# Substitutions in an antibody Fv against a HicA family toxin

The target is a type II toxin-antitoxin system HicA family toxin from Methanocorpusculaceae archaeon Ag1.

Target sequence: MPVSKRKFAAVVQKKGFLEVRNRDHVIFVFTDAAGKPNAKIQTKMSHGTGNDISDRLLVFMAKQMKLGKKAELDKYIDCSISEAQYRTILRKQNFHV

Starting Fv, numbered sequentially along each chain: VH: EVQLVQSGAEVKKPGESLNISCKASGYTFTDYLIAWVRQLPGKGLEWMGIIDPGDSDTRYSPSFQGQVTISADKSISTAYLQWRSLKASDSAVYYCARTGLSGTNIFLWGRGTLVTVSS VL: QSVLTQPPSVSGAPGQRVTISCAGSSSYNIGGSLVYWYQQLPGTAPKLLIYGNIVRSSGVPDRFSGSKSGTSASLAITGLQAEDEADYYCQSMLLSDDDRTVFGTGTKVTVL

Folding the sequences together gives this model.
């Protein structure tokens, strides 16, 4: 199923990502349990009118989110991976979250 | 300058139609969503609905579904809030607000449009 | 309907600390634990103070701070000043469908 920029943004922000922007990008930065942004865990997409995120970009975003493969990002998006489970995945990689 | 400029105050009678506007400038209109927020006299903020100006996809709070129409004209960077038949209970200040992709992060608000509906 | 509940009012003397709670029911969004805070000075549009639970908007003094605990969030104002007299609203995403948010019931801060 295609993933729109809006649907992606809603899902990640329900699970601890904060939306920020610069002149070229919409950036989602993950937050620790206290809500502090962790710049080491972030993903980005361009501004503009594209409604759906390409499969190629989803592959890059999965790596940026430390999920490795698009298949794991798909689980994150469909809520098979919870916010708590995602924090556990990150902690196993030695991220302080 | 980045801003949302709302149309002026309105004084109307019950049963009249109304279209108030929110013109964006200083940024790419289709990069953000536009929300409408009602504030009844002496009351809090009520989220009414939101539009993606890029494709006109629109979502409403259940309390406002069927009560108003939200639209946008991206060729002139303008969002609209419309009533077909005003009620006295519609007397309020109406804000447009530029939101991030999830309807939050409201860094930019219009100044509000006062709508007064009385007989 | 999901509601974010805030106390109707809080008050403090200049220099004091006040806190404003923002609590959801059991429907307070797990993934939307991110809470946003707005200040509305009399006769003006709201202004974003805090986003992402704790991050201050540009130009917001550090005497404003946000926090989150379980199903509730708080805004604290330390060193209370006369200009802080305003209405304050929290906002969060609903657990339900995309692009829907809700504002809290609002809190009037009075400086004594």
């Amino acid at each position: 199923m295609p993933v729109s920029k809006r649907k992606f943004a809603a899902v990640v922000q329900k699970k601890g990502f904060l939306e920020v922007r610069n002149r070229d990008h919409v950036i989602f930065v993950f937050t620790d349990a206290a809500g502090k942004p962790n710049a080491k865990i972030q993903t980005k997409m361009s501004h503009g009118t594209g409604n759906d995120i390409s499969d190629r970009l989803l592959v890059f975003m999965a790596k940026q989110m430390k999920l490795g493969k698009k298949a794991e990002l798909d689980k994150y998006i469909d809520c098979s991976i919870s916010e708590a489970q995602y924090r556990t995945i990150l902690r196993k990689q030695n991220f302080h979250v | 300058e980045v801003q949302l400029v709302q149309s002026g105050a309105e004084v109307k009678k019950p049963g009249e139609s109304l279209n108030i506007s929110c013109k964006a400038s200083g940024y790419t209109f289709t990069d953000y969503l536009i929300a409408w927020v009602r504030q009844l006299p002496g009351k809090g903020l009520e989220w009414m609905g939101i539009i993606d100006p890029g494709d006109s996809d629109t979502r409403y709070s259940p309390s406002f579904q069927g009560q108003v129409t939200i639209s946008a004209d991206k060729s002139i960077s303008t969002a609209y809030l419309q009533w077909r038949s005003l009620k006295a209970s519609d007397s309020a200040v109406y804000y447009c607000a530029r939101t991030g992709l999830s309807g939050t992060n409201i860094f930019l608000w219009g100044r509000g449009t006062l709508v007064t509906v009385s007989s | 309907q999901s509601v974010l509940t805030q106390p109707p009012s809080v008050s403090g003397a200049p220099g004091q600390r006040v806190t404003i709670s923002c609590a959801g029911s059991s429907s307070y969004n797990i993934g939307g634990s991110l809470v946003y805070w707005y200040q509305q000075l009399p006769g003006t549009a709201p202004k974003l103070l805090i986003y992402g639970n704790i991050v201050r908007s540009s130009g917001v003094p550090d005497r404003f701070s946000g926090s989150k605990s379980g199903t509730s969030a708080s805004l604290a104002i330390t060193g209370l000043q006369a200009e802080d007299e305003a209405d304050y609203y929290c906002q969060s995403m609903l657990l339900s469908d995309d692009d829907r948010t809700v504002f809290g019931t609002g809190t009037k801060v009075t400086v004594l």

All structures and binding effects are computed rather than measured, and could be mistaken.

## Round 1: heavy-chain glycine 100 to tyrosine

Heavy-chain Gly100, in CDR-H3, just grazes target Glu19 and Arg21. Put simply, tyrosine is predicted to make the Fv stick far less tightly. The complex cannot be modelled with confidence, perhaps because the ring has no room.

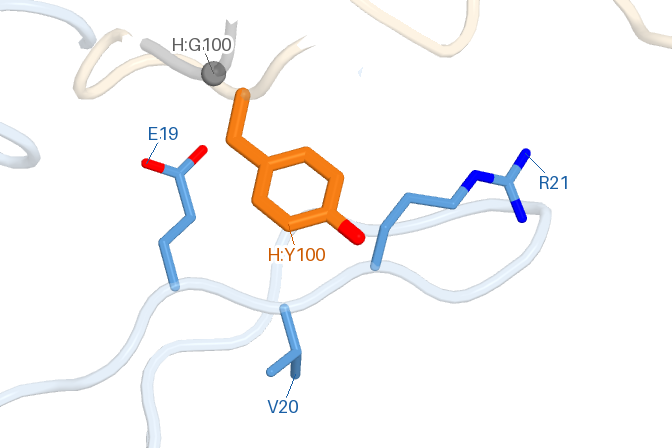
Heavy-chain glycine 100 (gray) to tyrosine (orange), with target Glu19, Val20 and Arg21 (blue). In every panel, a dashed line is a polar contact in that particular model; only those that persist from model to model count as bonds in the text.

## Round 2: light-chain serine 33 to alanine

Light-chain Ser33, in CDR-L1, has no consistent contact with the target. The computed result for alanine is tighter binding, and this becomes the running best. Its backbone hydrogen-bonds to that of target Lys14, while the backbone of light-chain Gly32 gains bonds to target Gly16 and Glu83. Alanine probably helps by adjusting how the loop lies.

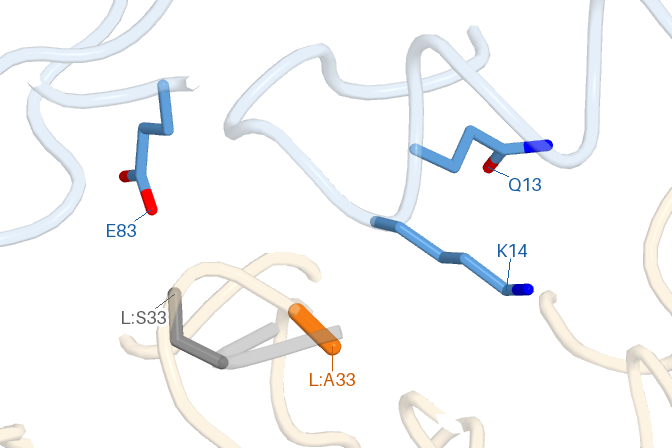
Light-chain serine 33 to alanine, with target Gln13, Lys14 and Glu83.

## Round 3: heavy-chain glycine 100 to leucine

Leucine puts a branched hydrocarbon where heavy-chain Gly100 skims target Glu19 and Arg21. Basically, it pushes predicted binding sharply downward. No reliable placement emerges, and crowding is again a plausible cause.

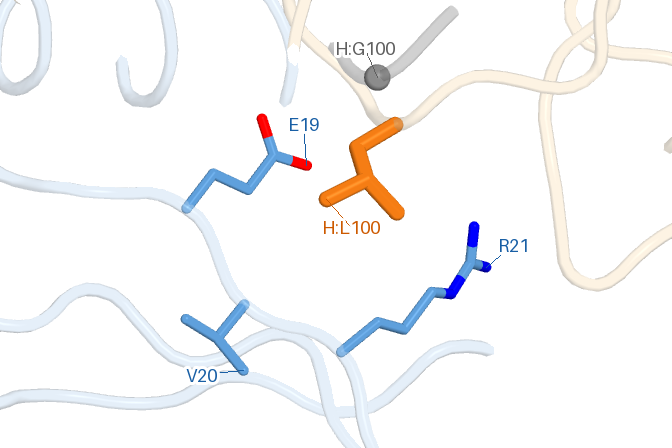
Heavy-chain glycine 100 to leucine, with target Glu19, Val20 and Arg21.

## Round 4: heavy-chain aspartate 31 to tyrosine

Heavy-chain Asp31, in CDR-H1, rests against target His47 and hydrogen-bonds to the Gly48 backbone, while its own backbone bonds to target Arg21. The tyrosine variant is expected to bind better and is carried forward. It keeps the Arg21 bond and lies against both His47 and Gly48, suggesting that a broad ring is worth more here than the lost hydrogen bond.

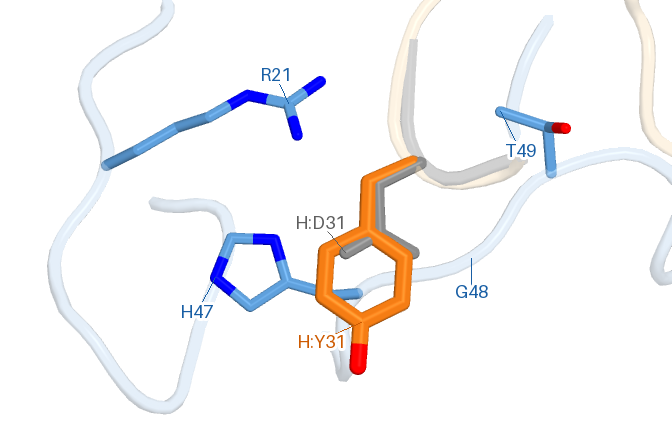
Heavy-chain aspartate 31 to tyrosine, with target Arg21, His47 and Gly48.

## Round 5: light-chain leucine 34 to asparagine

Light-chain Leu34, in CDR-L1, leans on target Leu18. With asparagine, the Fv is predicted to stick about as before, so leucine stays. The amide still touches Leu18 and hydrogen-bonds to the target Phe17 backbone, which may only repay the cost of shedding water.

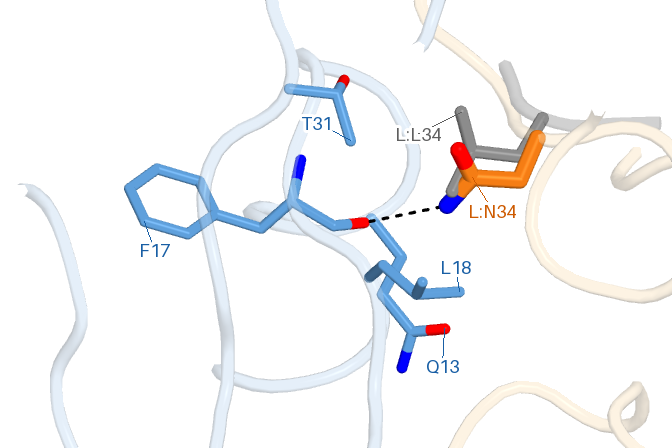
Light-chain leucine 34 to asparagine, with target Phe17 and Leu18.

## Round 6: heavy-chain asparagine 105 to phenylalanine

In the running best, heavy-chain Asn105 of CDR-H3 only brushes target Leu18 and Glu19. Computed binding with phenylalanine is far weaker. The resulting structure is too uncertain to read contacts from, though a bulky ring could disturb the loop.

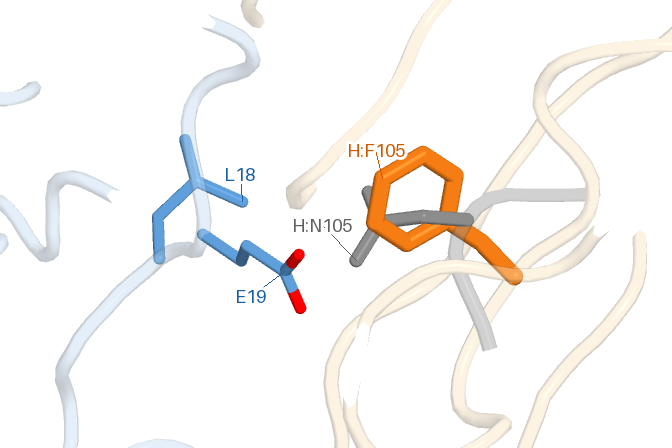
Heavy-chain asparagine 105 to phenylalanine, with target Leu18 and Glu19.

## Round 7: light-chain aspartate 97 to serine

Light-chain Asp97, in CDR-L3, hardly reaches target Lys14. Serine moves predicted binding essentially nowhere and is not kept. Its contact is equally faint, so the charge here seems to contribute little.

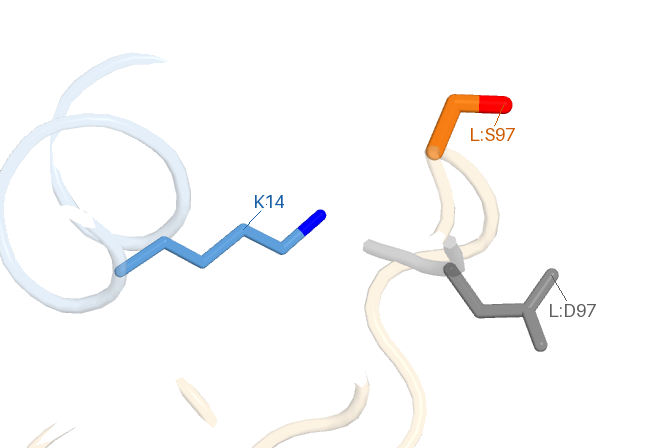
Light-chain aspartate 97 to serine, with target Lys14.

## Round 8: heavy-chain threonine 104 to asparagine

Heavy-chain Thr104, in CDR-H3, grazes target Gln13. The asparagine variant is expected to bind about equally well, so threonine remains. Asparagine skims target Gln13 and Glu19. New contacts elsewhere, including a salt bridge from light-chain Asp99 to target Lys14, bring no evident benefit.

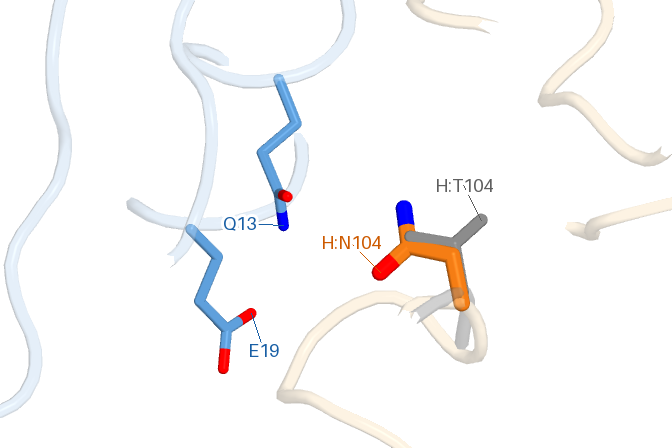
Heavy-chain threonine 104 to asparagine, with target Gln13 and Glu19.

## Round 9: heavy-chain aspartate 52 to leucine

Heavy-chain Asp52, in CDR-H2, forms a salt bridge with target Arg6 and hydrogen-bonds to target Thr49 and the Gly50 backbone. Put simply, leucine makes the modelled Fv stick far less tightly. It retains only glancing contact with target Arg6 and Asn51; a bulky hydrophobe probably fits this polar spot poorly.

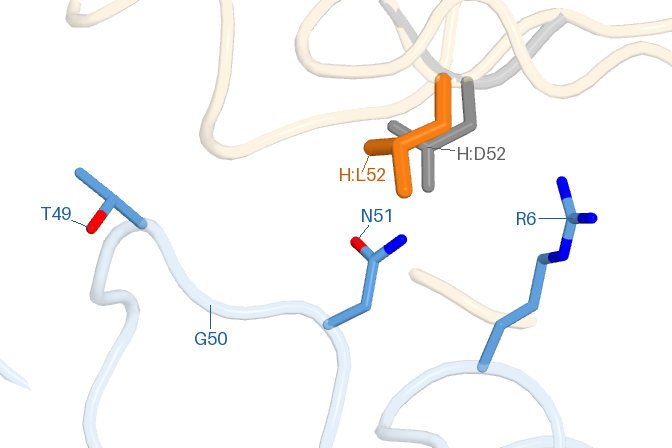
Heavy-chain aspartate 52 to leucine, with target Arg6, Thr49, Gly50 and Asn51.

## Round 10: heavy-chain glycine 100 to threonine

Threonine adds a small, branched, polar side chain where heavy-chain Gly100 passes target Glu19 and Arg21. The computed result is much weaker binding. Threonine presses against Glu19, while heavy-chain Leu33 loses its packing and Asp52 its salt bridge with target Arg6. Even modest bulk here appears to shift the wider interface.

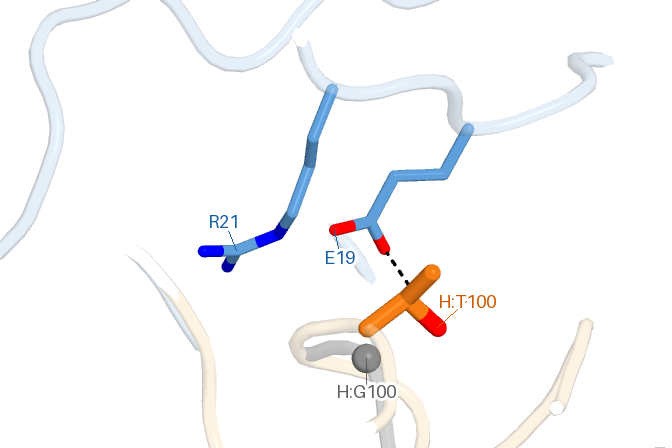
Heavy-chain glycine 100 to threonine, with target Glu19 and Arg21.

## Round 11: heavy-chain tyrosine 31 to methionine

Heavy-chain Tyr31 covers target His47 and Gly48, with a backbone bond to Arg21. Methionine pushes predicted binding downward, so tyrosine stays. The Arg21 and His47 contacts survive, but Gly48 is lost, as is heavy-chain Leu33's packing against target Arg6. A flexible chain probably covers this surface less well than a flat ring.

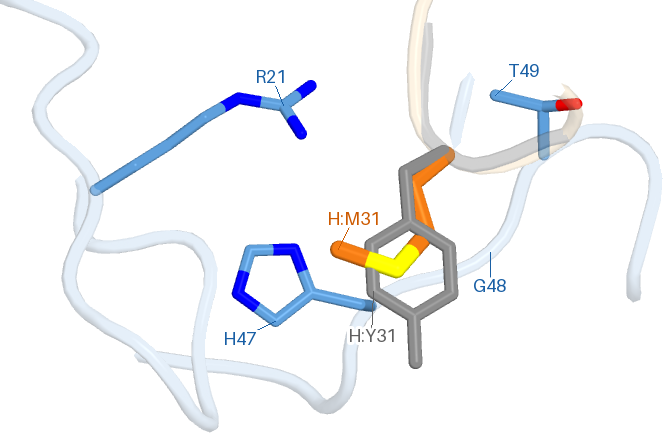
Heavy-chain tyrosine 31 to methionine, with target Arg21, His47 and Gly48.

## Round 12: heavy-chain aspartate 52 to valine

Valine replaces heavy-chain Asp52, the polar partner of target Arg6, Thr49 and Gly50. This variant is expected to be less able to bind. Valine packs against Arg6 alone, and branched hydrocarbon again seems ill suited to the site.

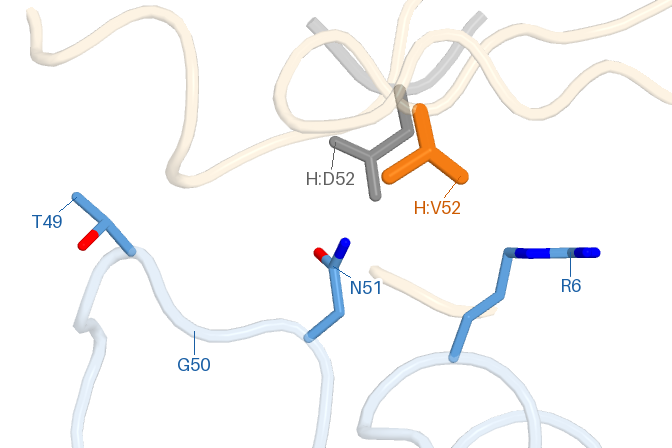
Heavy-chain aspartate 52 to valine, with target Arg6, Thr49 and Gly50.

## Round 13: heavy-chain glycine 100 to asparagine

Asparagine brings an amide to where heavy-chain Gly100 lightly meets target Glu19 and Arg21. The Fv is predicted to stick less tightly, and glycine is retained. Asparagine touches Glu19 and hydrogen-bonds to target Gln13, which may partly offset the cost of fitting in a side chain.

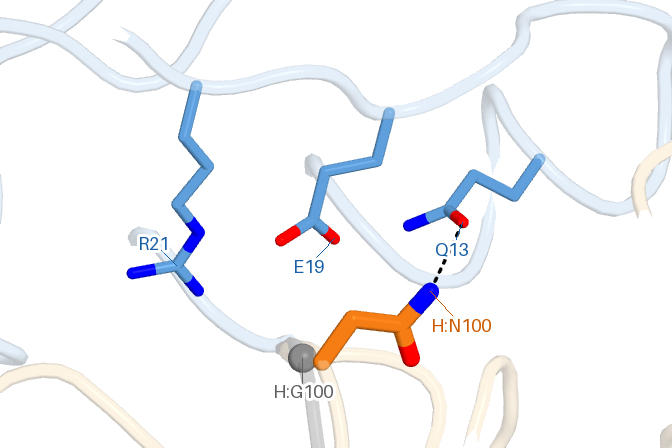
Heavy-chain glycine 100 to asparagine, with target Gln13, Glu19 and Arg21.

## Round 14: heavy-chain aspartate 55 to serine

Heavy-chain Asp55, in CDR-H2, salt-bridges target Arg6 and sits against Gly50. Computed binding with serine is weaker. Serine merely brushes target Asn51, and heavy-chain Asp52 also loses its Arg6 salt bridge. Asp55 probably helps hold that arginine in place.

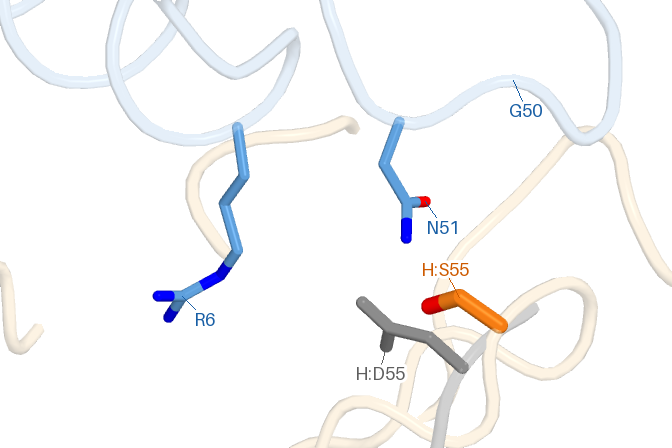
Heavy-chain aspartate 55 to serine, with target Arg6, Gly50 and Asn51.

## Round 15: light-chain tyrosine 51 to leucine

Light-chain Tyr51, a framework residue, rests on target Leu18. Basically, leucine leaves predicted binding about level and is not adopted. It also contacts Leu18, so either kind of hydrophobic surface apparently serves.

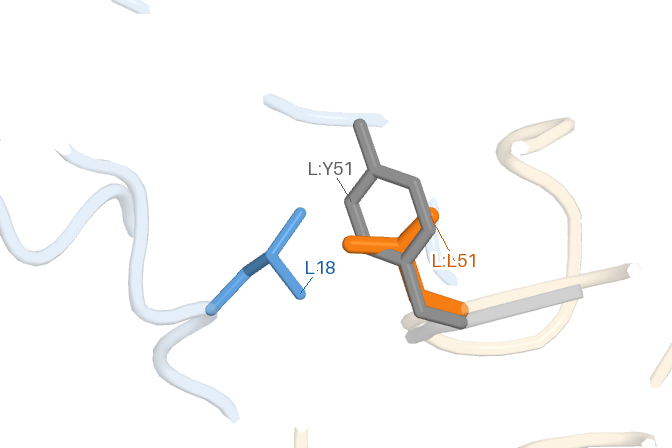
Light-chain tyrosine 51 to leucine, with target Leu18.

## Round 16: heavy-chain aspartate 52 to glycine

Glycine removes the side chain with which heavy-chain Asp52 engages target Arg6, Thr49 and Gly50. The variant is expected to bind better and becomes the running best. Glycine scarcely meets Arg6, but heavy-chain Asp55 now packs against Thr49, and heavy-chain Asp57 trades its Arg6 salt bridge for a backbone hydrogen bond. Extra room or flexibility may let the loop settle in a way that leucine and valine cannot.

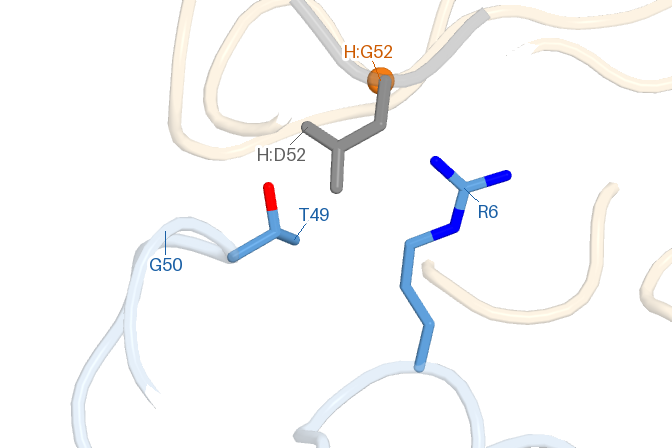
Heavy-chain aspartate 52 to glycine, with target Arg6, Thr49 and Gly50.

## Round 17: light-chain leucine 34 to asparagine

Light-chain Leu34 still contacts target Leu18 in the new running best. With asparagine, the modelled Fv sticks much as before, and leucine stays. This time the hydrogen bond to the target Phe17 backbone replaces the Leu18 packing, apparently an even exchange.

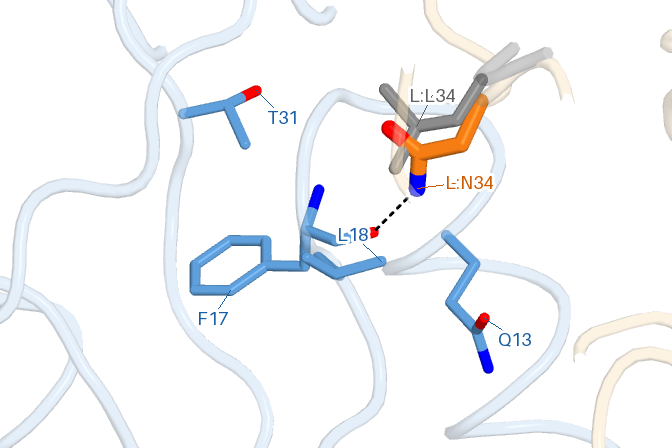
Light-chain leucine 34 to asparagine, with target Phe17 and Leu18.

## Round 18: light-chain glycine 32 to glutamate

Light-chain Gly32, in CDR-L1, now only skirts target Gln13, Lys14, Gly16 and Glu83. The computed result for glutamate is weaker binding. It lies against Glu83, so like charges may repel, and the loop may also miss glycine's flexibility.

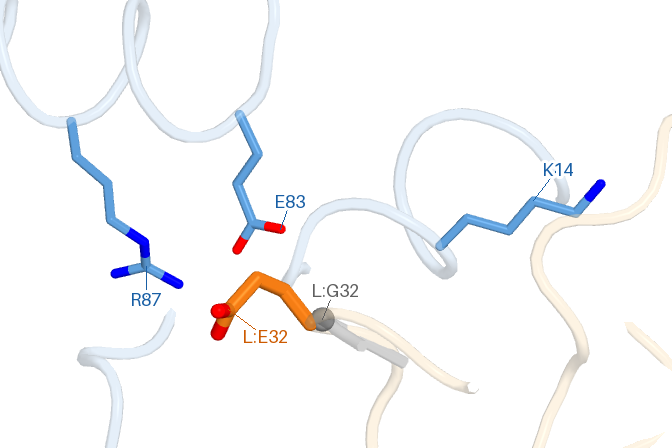
Light-chain glycine 32 to glutamate, with target Lys14, Glu83 and Arg87.

## The overall best design

The best design combines light-chain serine 33 to alanine, heavy-chain aspartate 31 to tyrosine and heavy-chain aspartate 52 to glycine. It is predicted to bind far better than the starting Fv, with a confidently modelled interface.

Its sequence: VH: EVQLVQSGAEVKKPGESLNISCKASGYTFTYYLIAWVRQLPGKGLEWMGIIGPGDSDTRYSPSFQGQVTISADKSISTAYLQWRSLKASDSAVYYCARTGLSGTNIFLWGRGTLVTVSS VL: QSVLTQPPSVSGAPGQRVTISCAGSSSYNIGGALVYWYQQLPGTAPKLLIYGNIVRSSGVPDRFSGSKSGTSASLAITGLQAEDEADYYCQSMLLSDDDRTVFGTGTKVTVL

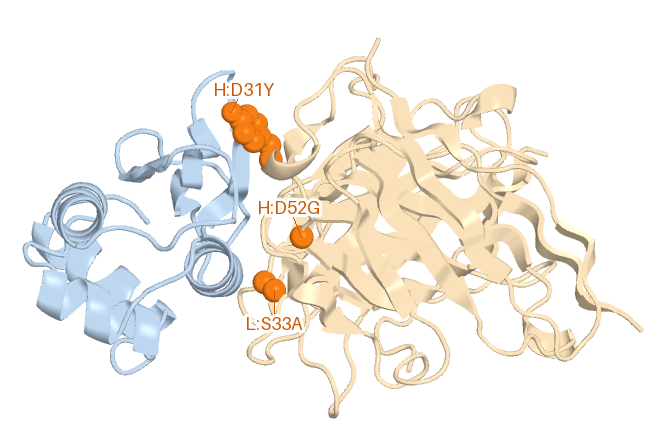
The final complex, with the target pale blue, the Fv pale orange and the substituted side chains as orange spheres.

## What this target wants from a binder

Around target Arg6, the predictions favor an acidic side chain at heavy-chain 55 and glycine at heavy-chain 52, with heavy-chain Leu33 and Asp57 packing against the arginine. Beside target His47, they favor tyrosine's ring at heavy-chain 31. Alanine is preferred to serine at light-chain 33, probably for loop shape, since its backbone bond does not persist in the final model.

Heavy-chain Leu101 meets target Ala9 and Glu19, heavy-chain Ser102 hydrogen-bonds to target Gln13, and light-chain Met93 lies along the same helix, although no substitution tests these contacts. The patch around target Leu18 is tolerant, accepting leucine or asparagine at light-chain 34 and tyrosine or leucine at light-chain 51.

The predictions disfavor every replacement tried for heavy-chain Gly100, as well as branched hydrophobes at heavy-chain 52, phenylalanine at heavy-chain 105 and glutamate at light-chain 32. A loop residue that hardly contacts this target does not necessarily have room to grow.